# Mutating a minibinder against a soc-2 homolog

The target was the leucine-rich repeat protein soc-2 homolog from Cucujiformia, possibly a single domain of it.

Target sequence: MSLKNFSSLSHLTKLDLSKNELRELPEDFGNLVKLKYLDLYQNQLQHLPLSFSKLKDLKWLDLKDNPLVPTVAKVAGPCLDTKQCQSCARDVVNFFVRLEKQVNSELESRNKTRQKQLEINQQKKQEEKKGKKKEKQKQNRKL

Starting minibinder, 91 residues: MSFKKKKPENVAIEVLKLFKKLFDKYEGKYVDFKGVELEISVKVTNKGKLNLKATFKDDDDDDDDDEEKTKVIKKMLKELKKEVKKYIEEL

The two are predicted to dock like this:
């Protein structure tokens, strides 16, 4: 089976991409599910892909010196030593697990609201047709 | 390896995709990578040079298997360096 992304590189346990001026990672980056060590030090990352929720084995993550948005930066912490990079791995993956659940819940709610609005619009069309019939009938009686 | 005119923003990622292509080729045809852990480092310097390191770790202590796997891994890494050089020259 031929894959077009990282999903078949399942033997990868350590990846050093530090100092590469990366602005983004592929959306399916989290398919590197065997990854234990990820070094992203000194890139230009503002965000991480939602698929980080899949990096269940990640033990060490360095995000130091990236222009991360505040919500991710807070979770990542300073990454100044081994313990902080271990906390970064745990806390960032857990953050994206929670974020994925929130995104999925929001999408489901929007789909339900859209379906309800379509039903309301169909009902309004039918009620407008009924109202027009009643108004025409009243006008005909008031001669 | 060096970039003469410009630095593509995703060079390190494209090198990883190229490595995946070669890894799939070799795993299916030449050697069983079961139990092998892969470690990769890709760095693109400010001068546009590419440093690529890939290390295969085997959790099996059998020396005979290690020698044959090592030969195949070295061949794959040589081919990877050639393919990466071609990719960079096409930039």
């Amino acid at each position: 089976m031929s894959l077009k992304n990282f999903s078949s590189l399942s033997h990868l346990t350590k990846l050093d991409l530090s100092k590469n001026e990366l602005r983004e990672l592929p959306e399916d980056f989290g398919n590197l599910v065997k990854l234990k060590y990820l070094d992203l030090y000194q890139n230009q990352l503002q965000h991480l892909p939602l698929s980080f929720s899949k990096l269940k084995d990640l033990k060490w993550l360095d995000l130091k010196d990236n222009p991360l948005v505040p919500t991710v930066a807070k979770v990542a912490g300073p990454c100044l030593d081994t313990k902080q990079c271990q906390s970064c791995a745990r806390d960032v993956v857990n953050f994206f697990v929670r974020l994925e659940k929130q995104v999925n819940s929001e999408l489901e709610s929007r789909n339900k609201t859209r379906q309800k609005q379509l039903e309301i619009n169909q009902q309004k069309k039918q009620e407008e047709k009924k109202g027009k019939k009643k108004e025409k009938q009243k006008q005909n009686r008031k001669l | 390896m060096s970039f003469k005119k410009k630095k593509p923003e995703n060079v390190a990622i494209e090198v990883l995709k190229l490595f995946k292509k070669l890894f799939d080729k070799y795993e299916g045809k030449y050697v069983d990578f079961k139990g092998v852990e892969l470690e990769i480092s890709v760095k693109v310097t400010n001068k546009g040079k590419l440093n690529l390191k890939a290390t295969f770790k085997d959790d099996d202590d059998d020396d005979d298997d290690d020698e044959e796997k090592t030969k195949v891994i070295k061949k794959m890494l040589k081919e990877l360096k050639k393919e990466v050089k071609k990719y960079i020259e096409e930039l």

The site centered on a short target strand, K14 to D16, and the loops flanking it. The binder laid its own strand alongside, while its first helix covered target F6, L9, L15 and L17. All structures and binding effects here were computed and would need experiments to confirm them. Each variant was built on and compared with the template, the best design up to that point.

## L38->I/V44->T

Binder L38 paired its backbone with target H11 and T13 and packed against H11 and L12. Binder V44 made a backbone hydrogen bond to target N20. According to the prediction, the pair made the binder better at holding the target, and the variant became the template. I38 kept the leucine's contacts, and T44 hydrogen-bonded to N20. Isoleucine's preference for strands or threonine's added hydroxyl may have helped, but neither mutation was tested alone.

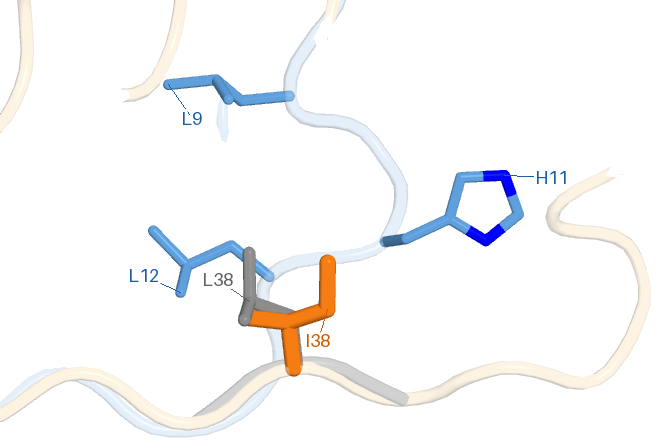
L38->I near target L9, H11 and L12, with the old side chain gray, the new one orange and target residues blue. In every panel, a dashed line is a polar contact in that particular model; a bond that most other predictions lack is treated as absent in the text.

## K43->T

Binder K43 formed a salt bridge with target D16. The K43->T change increased the binder's predicted affinity and was carried forward. T43 rested against target S18, and binder S41 gained a hydrogen bond to D16. Threonine's branched side chain favors strands, which may have outweighed the lost salt bridge.

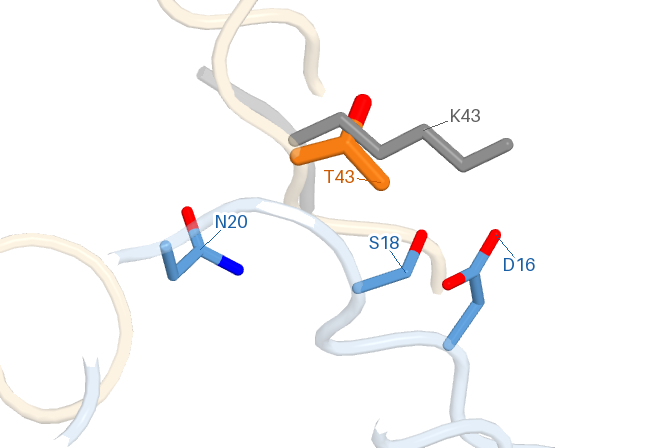
K43->T near target D16, S18 and N20.

## S41->A

Binder S41 touched and hydrogen-bonded to target D16. Modelled binding under S41->A was preserved, and the template stood. Alanine still touched D16, suggesting that the serine's hydrogen bond contributed little.

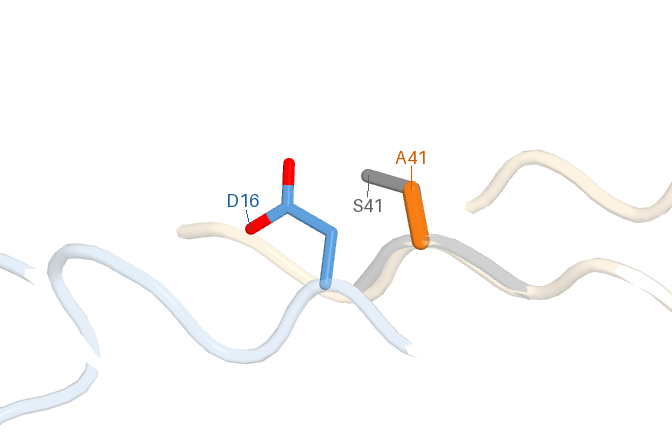
S41->A beside target D16.

## K17->R

Binder K17, on the helix, lay against target M1. According to the prediction, K17->R left the binder no better or worse at holding the target, and it was not kept. Arginine reached target L3 and F6 instead, apparently trading one peripheral contact for others of similar value.

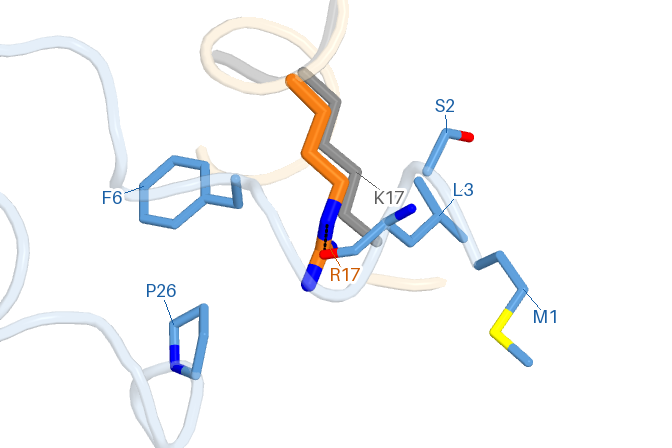
K17->R near target M1, L3 and F6.

## N10->D/K20->L

Binder N10 touched target L22 and hydrogen-bonded to the backbone of target N20. Binder K20 lay against target N5, F6 and L9, with hydrogen bonds to S8 and the N5 backbone. Together the mutations did not appreciably alter computed affinity, so the template stayed. D10 had no lasting contact, while L20 packed against target F6, S8 and L9. Binder L16 and F19 lost hydrophobic contacts, possibly offsetting that packing.

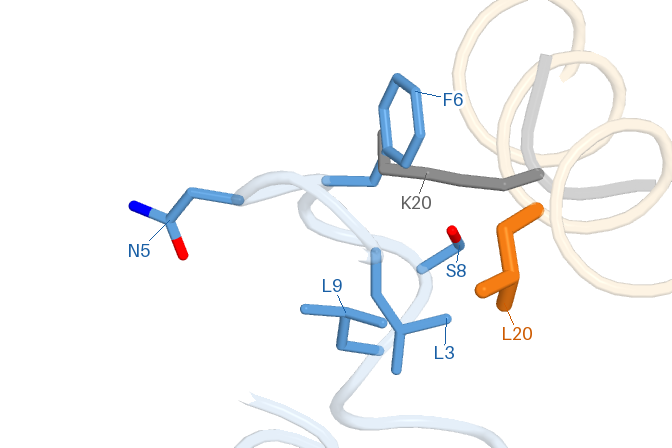
K20->L near target N5, F6, S8 and L9.

## F23->L/E37->V

Binder F23 rested on target H11, and binder E37 touched target T13 and formed a salt bridge with K36. Predicted binding was impaired, and the pair was dropped. L23 touched target S8 instead of H11, V37 kept only the T13 contact, and binder F33 and I38 lost backbone hydrogen bonds to H11. A looser hold on H11, the missing salt bridge or both could have been responsible.

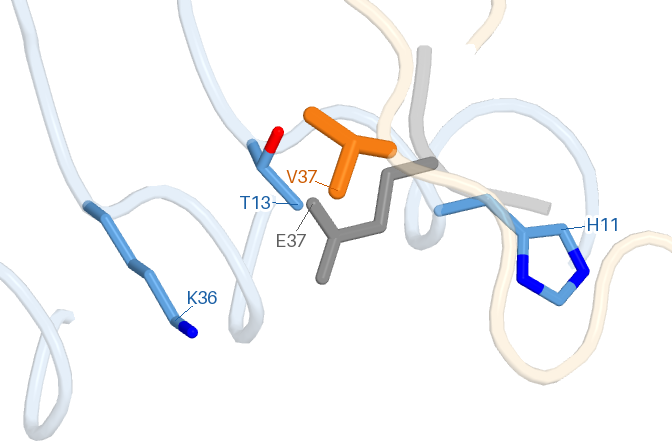
E37->V near target H11, T13 and K36.

## E9->A

Binder loop residue E9 had formed a salt bridge with target R23 in the starting design but had no persistent contact in the template. According to the prediction, E9->A made the binder better at holding the target, and this variant became the template. A9 packed against R23, while binder N10 lost its contacts. Removing an unpaired charge near acidic target E21 may have let the loop settle more favorably.

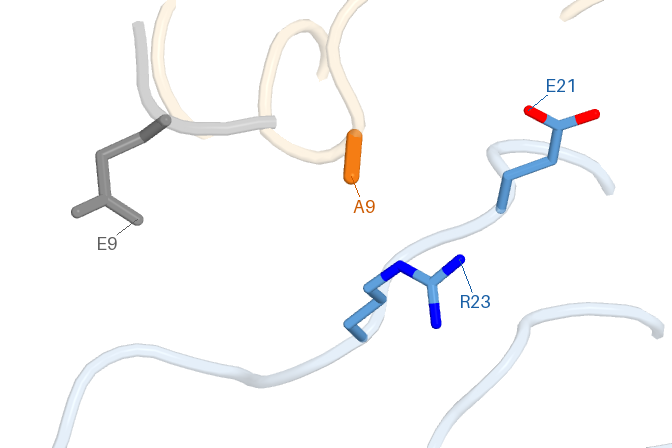
E9->A near target E21 and R23, with the old binder laid onto the new pose.

## I40->L

Binder I40 packed against target L12 and L15 and paired its backbone with K14 and D16. The I40->L change left predicted affinity about level and was not adopted. Leucine kept the pairing and the L15 contact, though not L12. A hydrophobic side chain of the same size seemed to serve about as well.

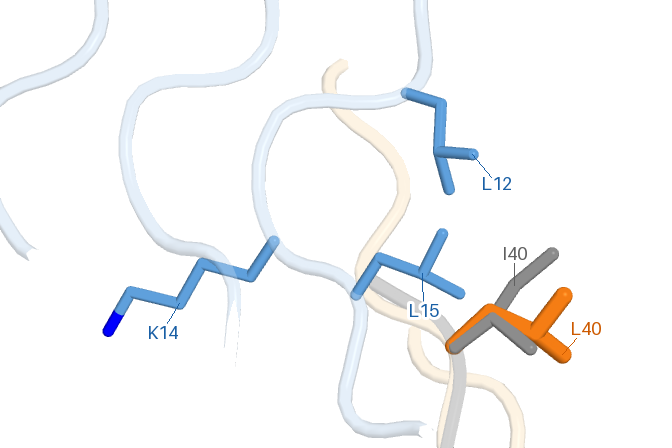
I40->L near target L12, K14 and L15.

## K20->L

Binder K20 now touched target N5 and F6 and hydrogen-bonded to the N5 backbone. Computed binding under K20->L alone was preserved, leaving the template in place. Leucine covered target F6, S8 and L9, and its backbone bonded to S8. Meanwhile binder L16 lost target L17, F19 lost target L9, and F33 lost its bond to target H11. The gains and losses probably cancelled.

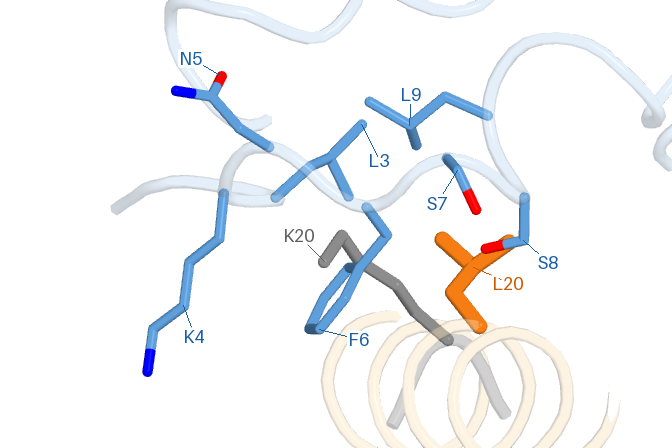
K20->L near target N5, F6, S8 and L9.

## K20->L/I40->L

Binder K20 lay on target N5 and F6, and binder I40 on target L12 and L15. According to the prediction, replacing both made the binder no better or worse at holding the target, and neither was kept. Each leucine repeated its earlier contacts, with no sign that the two reinforced each other.

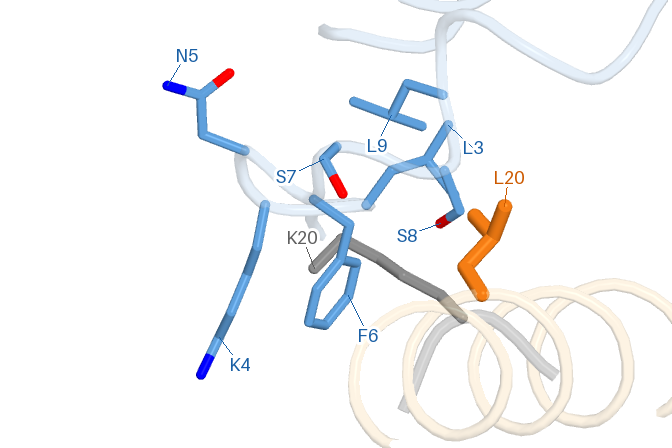
K20->L amid target residues L3 to L9.

## T43->N

Binder T43 only grazed target D16, S18 and N20. The T43->N change decreased modelled affinity, so threonine stayed. Asparagine hydrogen-bonded to D16 and S18, while binder A9 lost target R23. Asparagine is a poor strand former, and since threonine also outperformed lysine, supporting the strand probably mattered more here than polar contacts.

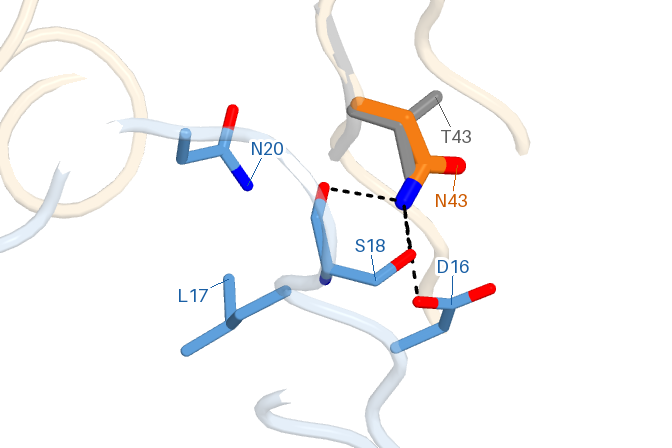
T43->N near target D16, L17, S18 and N20.

## I13->L/K20->L

Binder I13 touched target P26, and binder K20 touched target N5 and F6. Predicted binding was preserved, and the template was retained. L13 reached target M1 and L22 as well as P26, and L20 brought its familiar gains and losses. Wider contact along the helix apparently offered no net benefit.

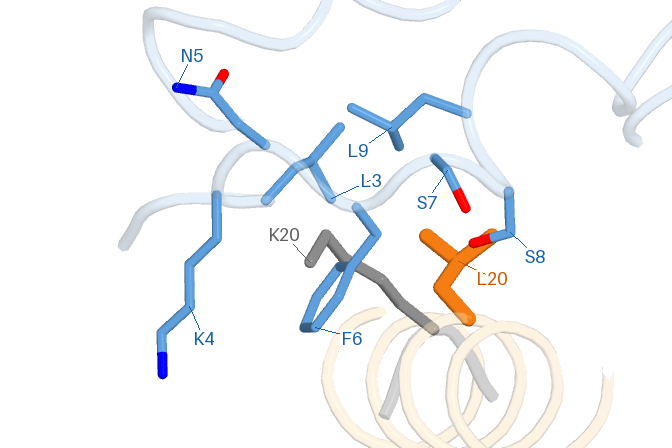
K20->L near target F6, S8 and L9.

## I13->L/V42->A

Binder I13 rested on target P26, while binder V42 packed against target L17 and made backbone hydrogen bonds to D16 and N20. According to the prediction, this pair made the binder worse at holding the target, and it was discarded. L13 touched target L22 and P26. A42 kept its backbone bonds but lost L17, and binder T44 no longer paired with target K19. Since I13->L had been tolerated alongside K20->L, the smaller residue at 42 was the likelier cause, although it was never isolated.

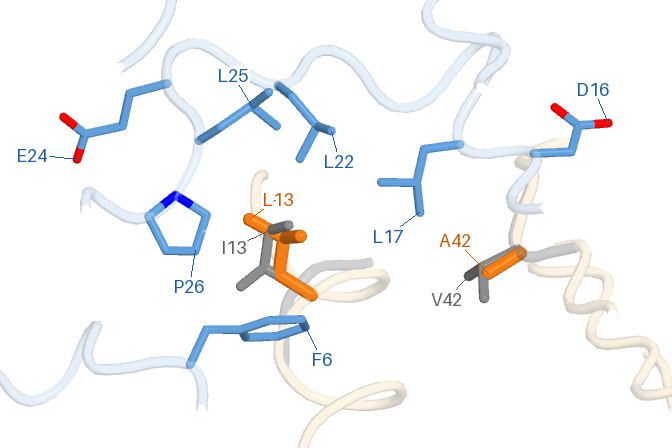
I13->L/V42->A near target D16, L17, L22 and P26.

## K17->E/F33->L

Binder K17 brushed target F6, and the backbone of binder F33 hydrogen-bonded to target H11. The double change decreased predicted affinity and was not carried forward. E17 skimmed target L3, and L33 kept the bond to H11 while also packing against it. Elsewhere, binder A9 lost target R23 and binder L16 lost target L17. These contacts did not reveal whether the charge reversal or the missing ring was responsible.

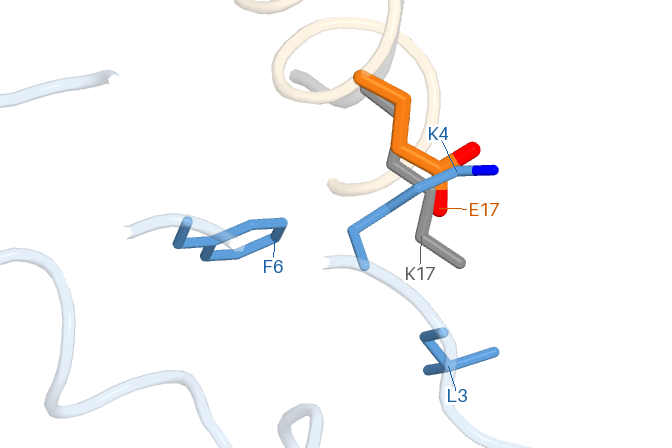
K17->E near target L3, K4 and F6.

## M1->G/K20->L

Binder M1 had no regular contact with the target, while binder K20 sat against target N5 and F6. Modelled binding was preserved, and the template was unchanged. G1 also stayed clear of the target and L20 behaved as before, suggesting that the binder's first residue mattered little.

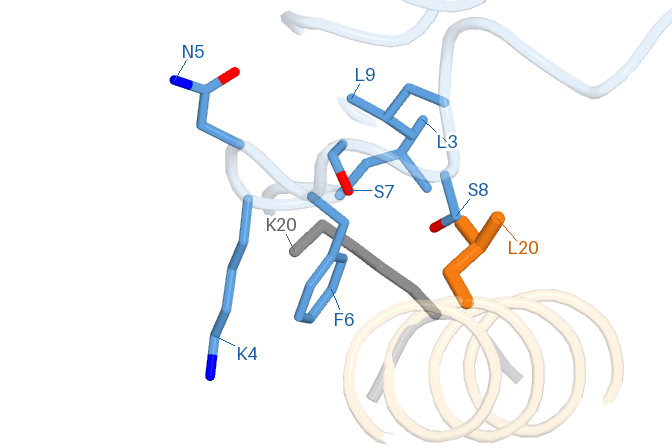
K20->L with target residues L3 to L9.

## I40->A

Binder I40 lay against target L12 and L15, its backbone paired with K14 and D16. According to the prediction, I40->A made the binder far worse at holding the target, and isoleucine stayed. Alanine kept the backbone pairing but reached neither leucine, and the bonds from binder S41 to target D16 and binder T44 to target K19 disappeared. Given that leucine was tolerated, this position most likely needed hydrophobic bulk to fill the space beside L15.

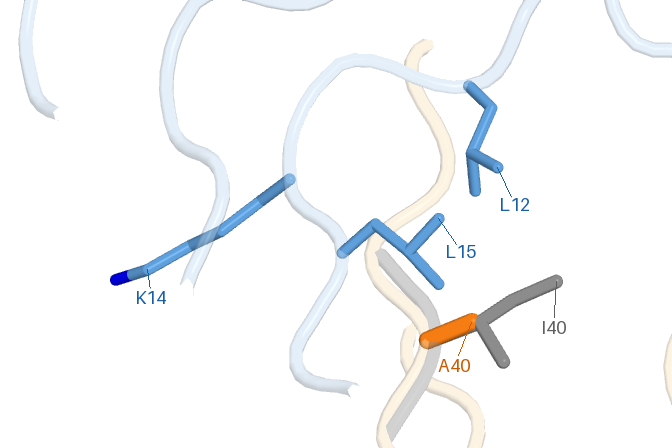
I40->A near target L12, K14 and L15.

## F23->W

Binder F23 packed against target L9 and H11. The F23->W change did not noticeably alter computed affinity and was not adopted. Tryptophan kept both contacts and added a hydrogen bond to the backbone of target S8, while binder A9 lost target R23. Either aromatic ring appeared to cover this patch adequately.

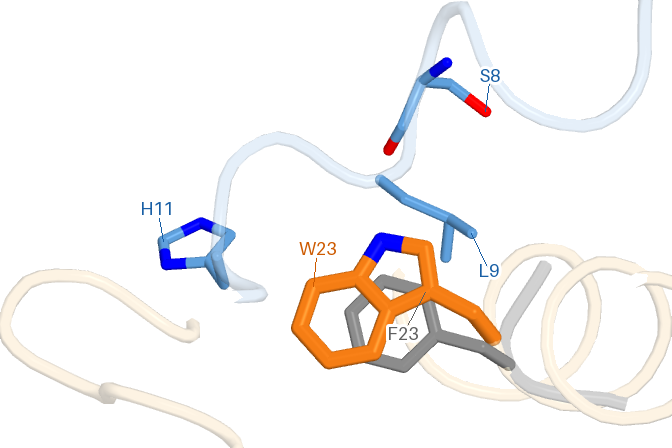
F23->W near target S8, L9 and H11.

## The resulting design and what the target wants

The best design carried E9->A/L38->I/K43->T/V44->T. It was predicted to bind far better than the starting design, with a confidently modelled interface.

Final sequence: MSFKKKKPANVAIEVLKLFKKLFDKYEGKYVDFKGVEIEISVTTTNKGKLNLKATFKDDDDDDDDDEEKTKVIKKMLKELKKEVKKYIEEL

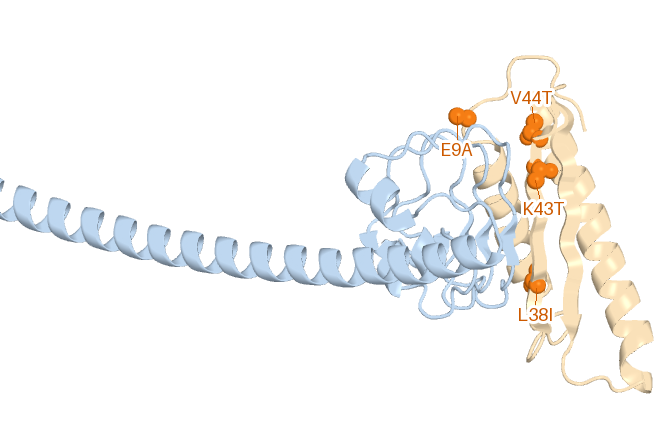
The final complex, with the target pale blue, the binder pale orange and side chains that differ from the start as orange spheres.

The predictions favored a binder strand, residues 36 to 44, running along target H11 to N20 and anchored by a bulky hydrophobic residue at 40, either isoleucine or leucine. They favored threonine at 43 and, as a pair, isoleucine at 38 with threonine at 44. A short, uncharged alanine was preferred to glutamate at binder position 9, near target R23.

On the helix, binder L16, F19 and F23 covered the target's hydrophobic patch and H11, with either phenylalanine or tryptophan acceptable at 23. Leucine at 20, arginine at 17 and alanine at 41 were tolerated without predicted gain.

The predictions argued most strongly against alanine at 40, and also against asparagine at 43. With less certainty, because these positions lost ground only in double mutants, they favored keeping binder V42, the E37 salt bridge to target K36, an aromatic ring at 23 and 33, and a positive charge at 17. Extra side-chain hydrogen bonds alone did not reliably improve predicted binding.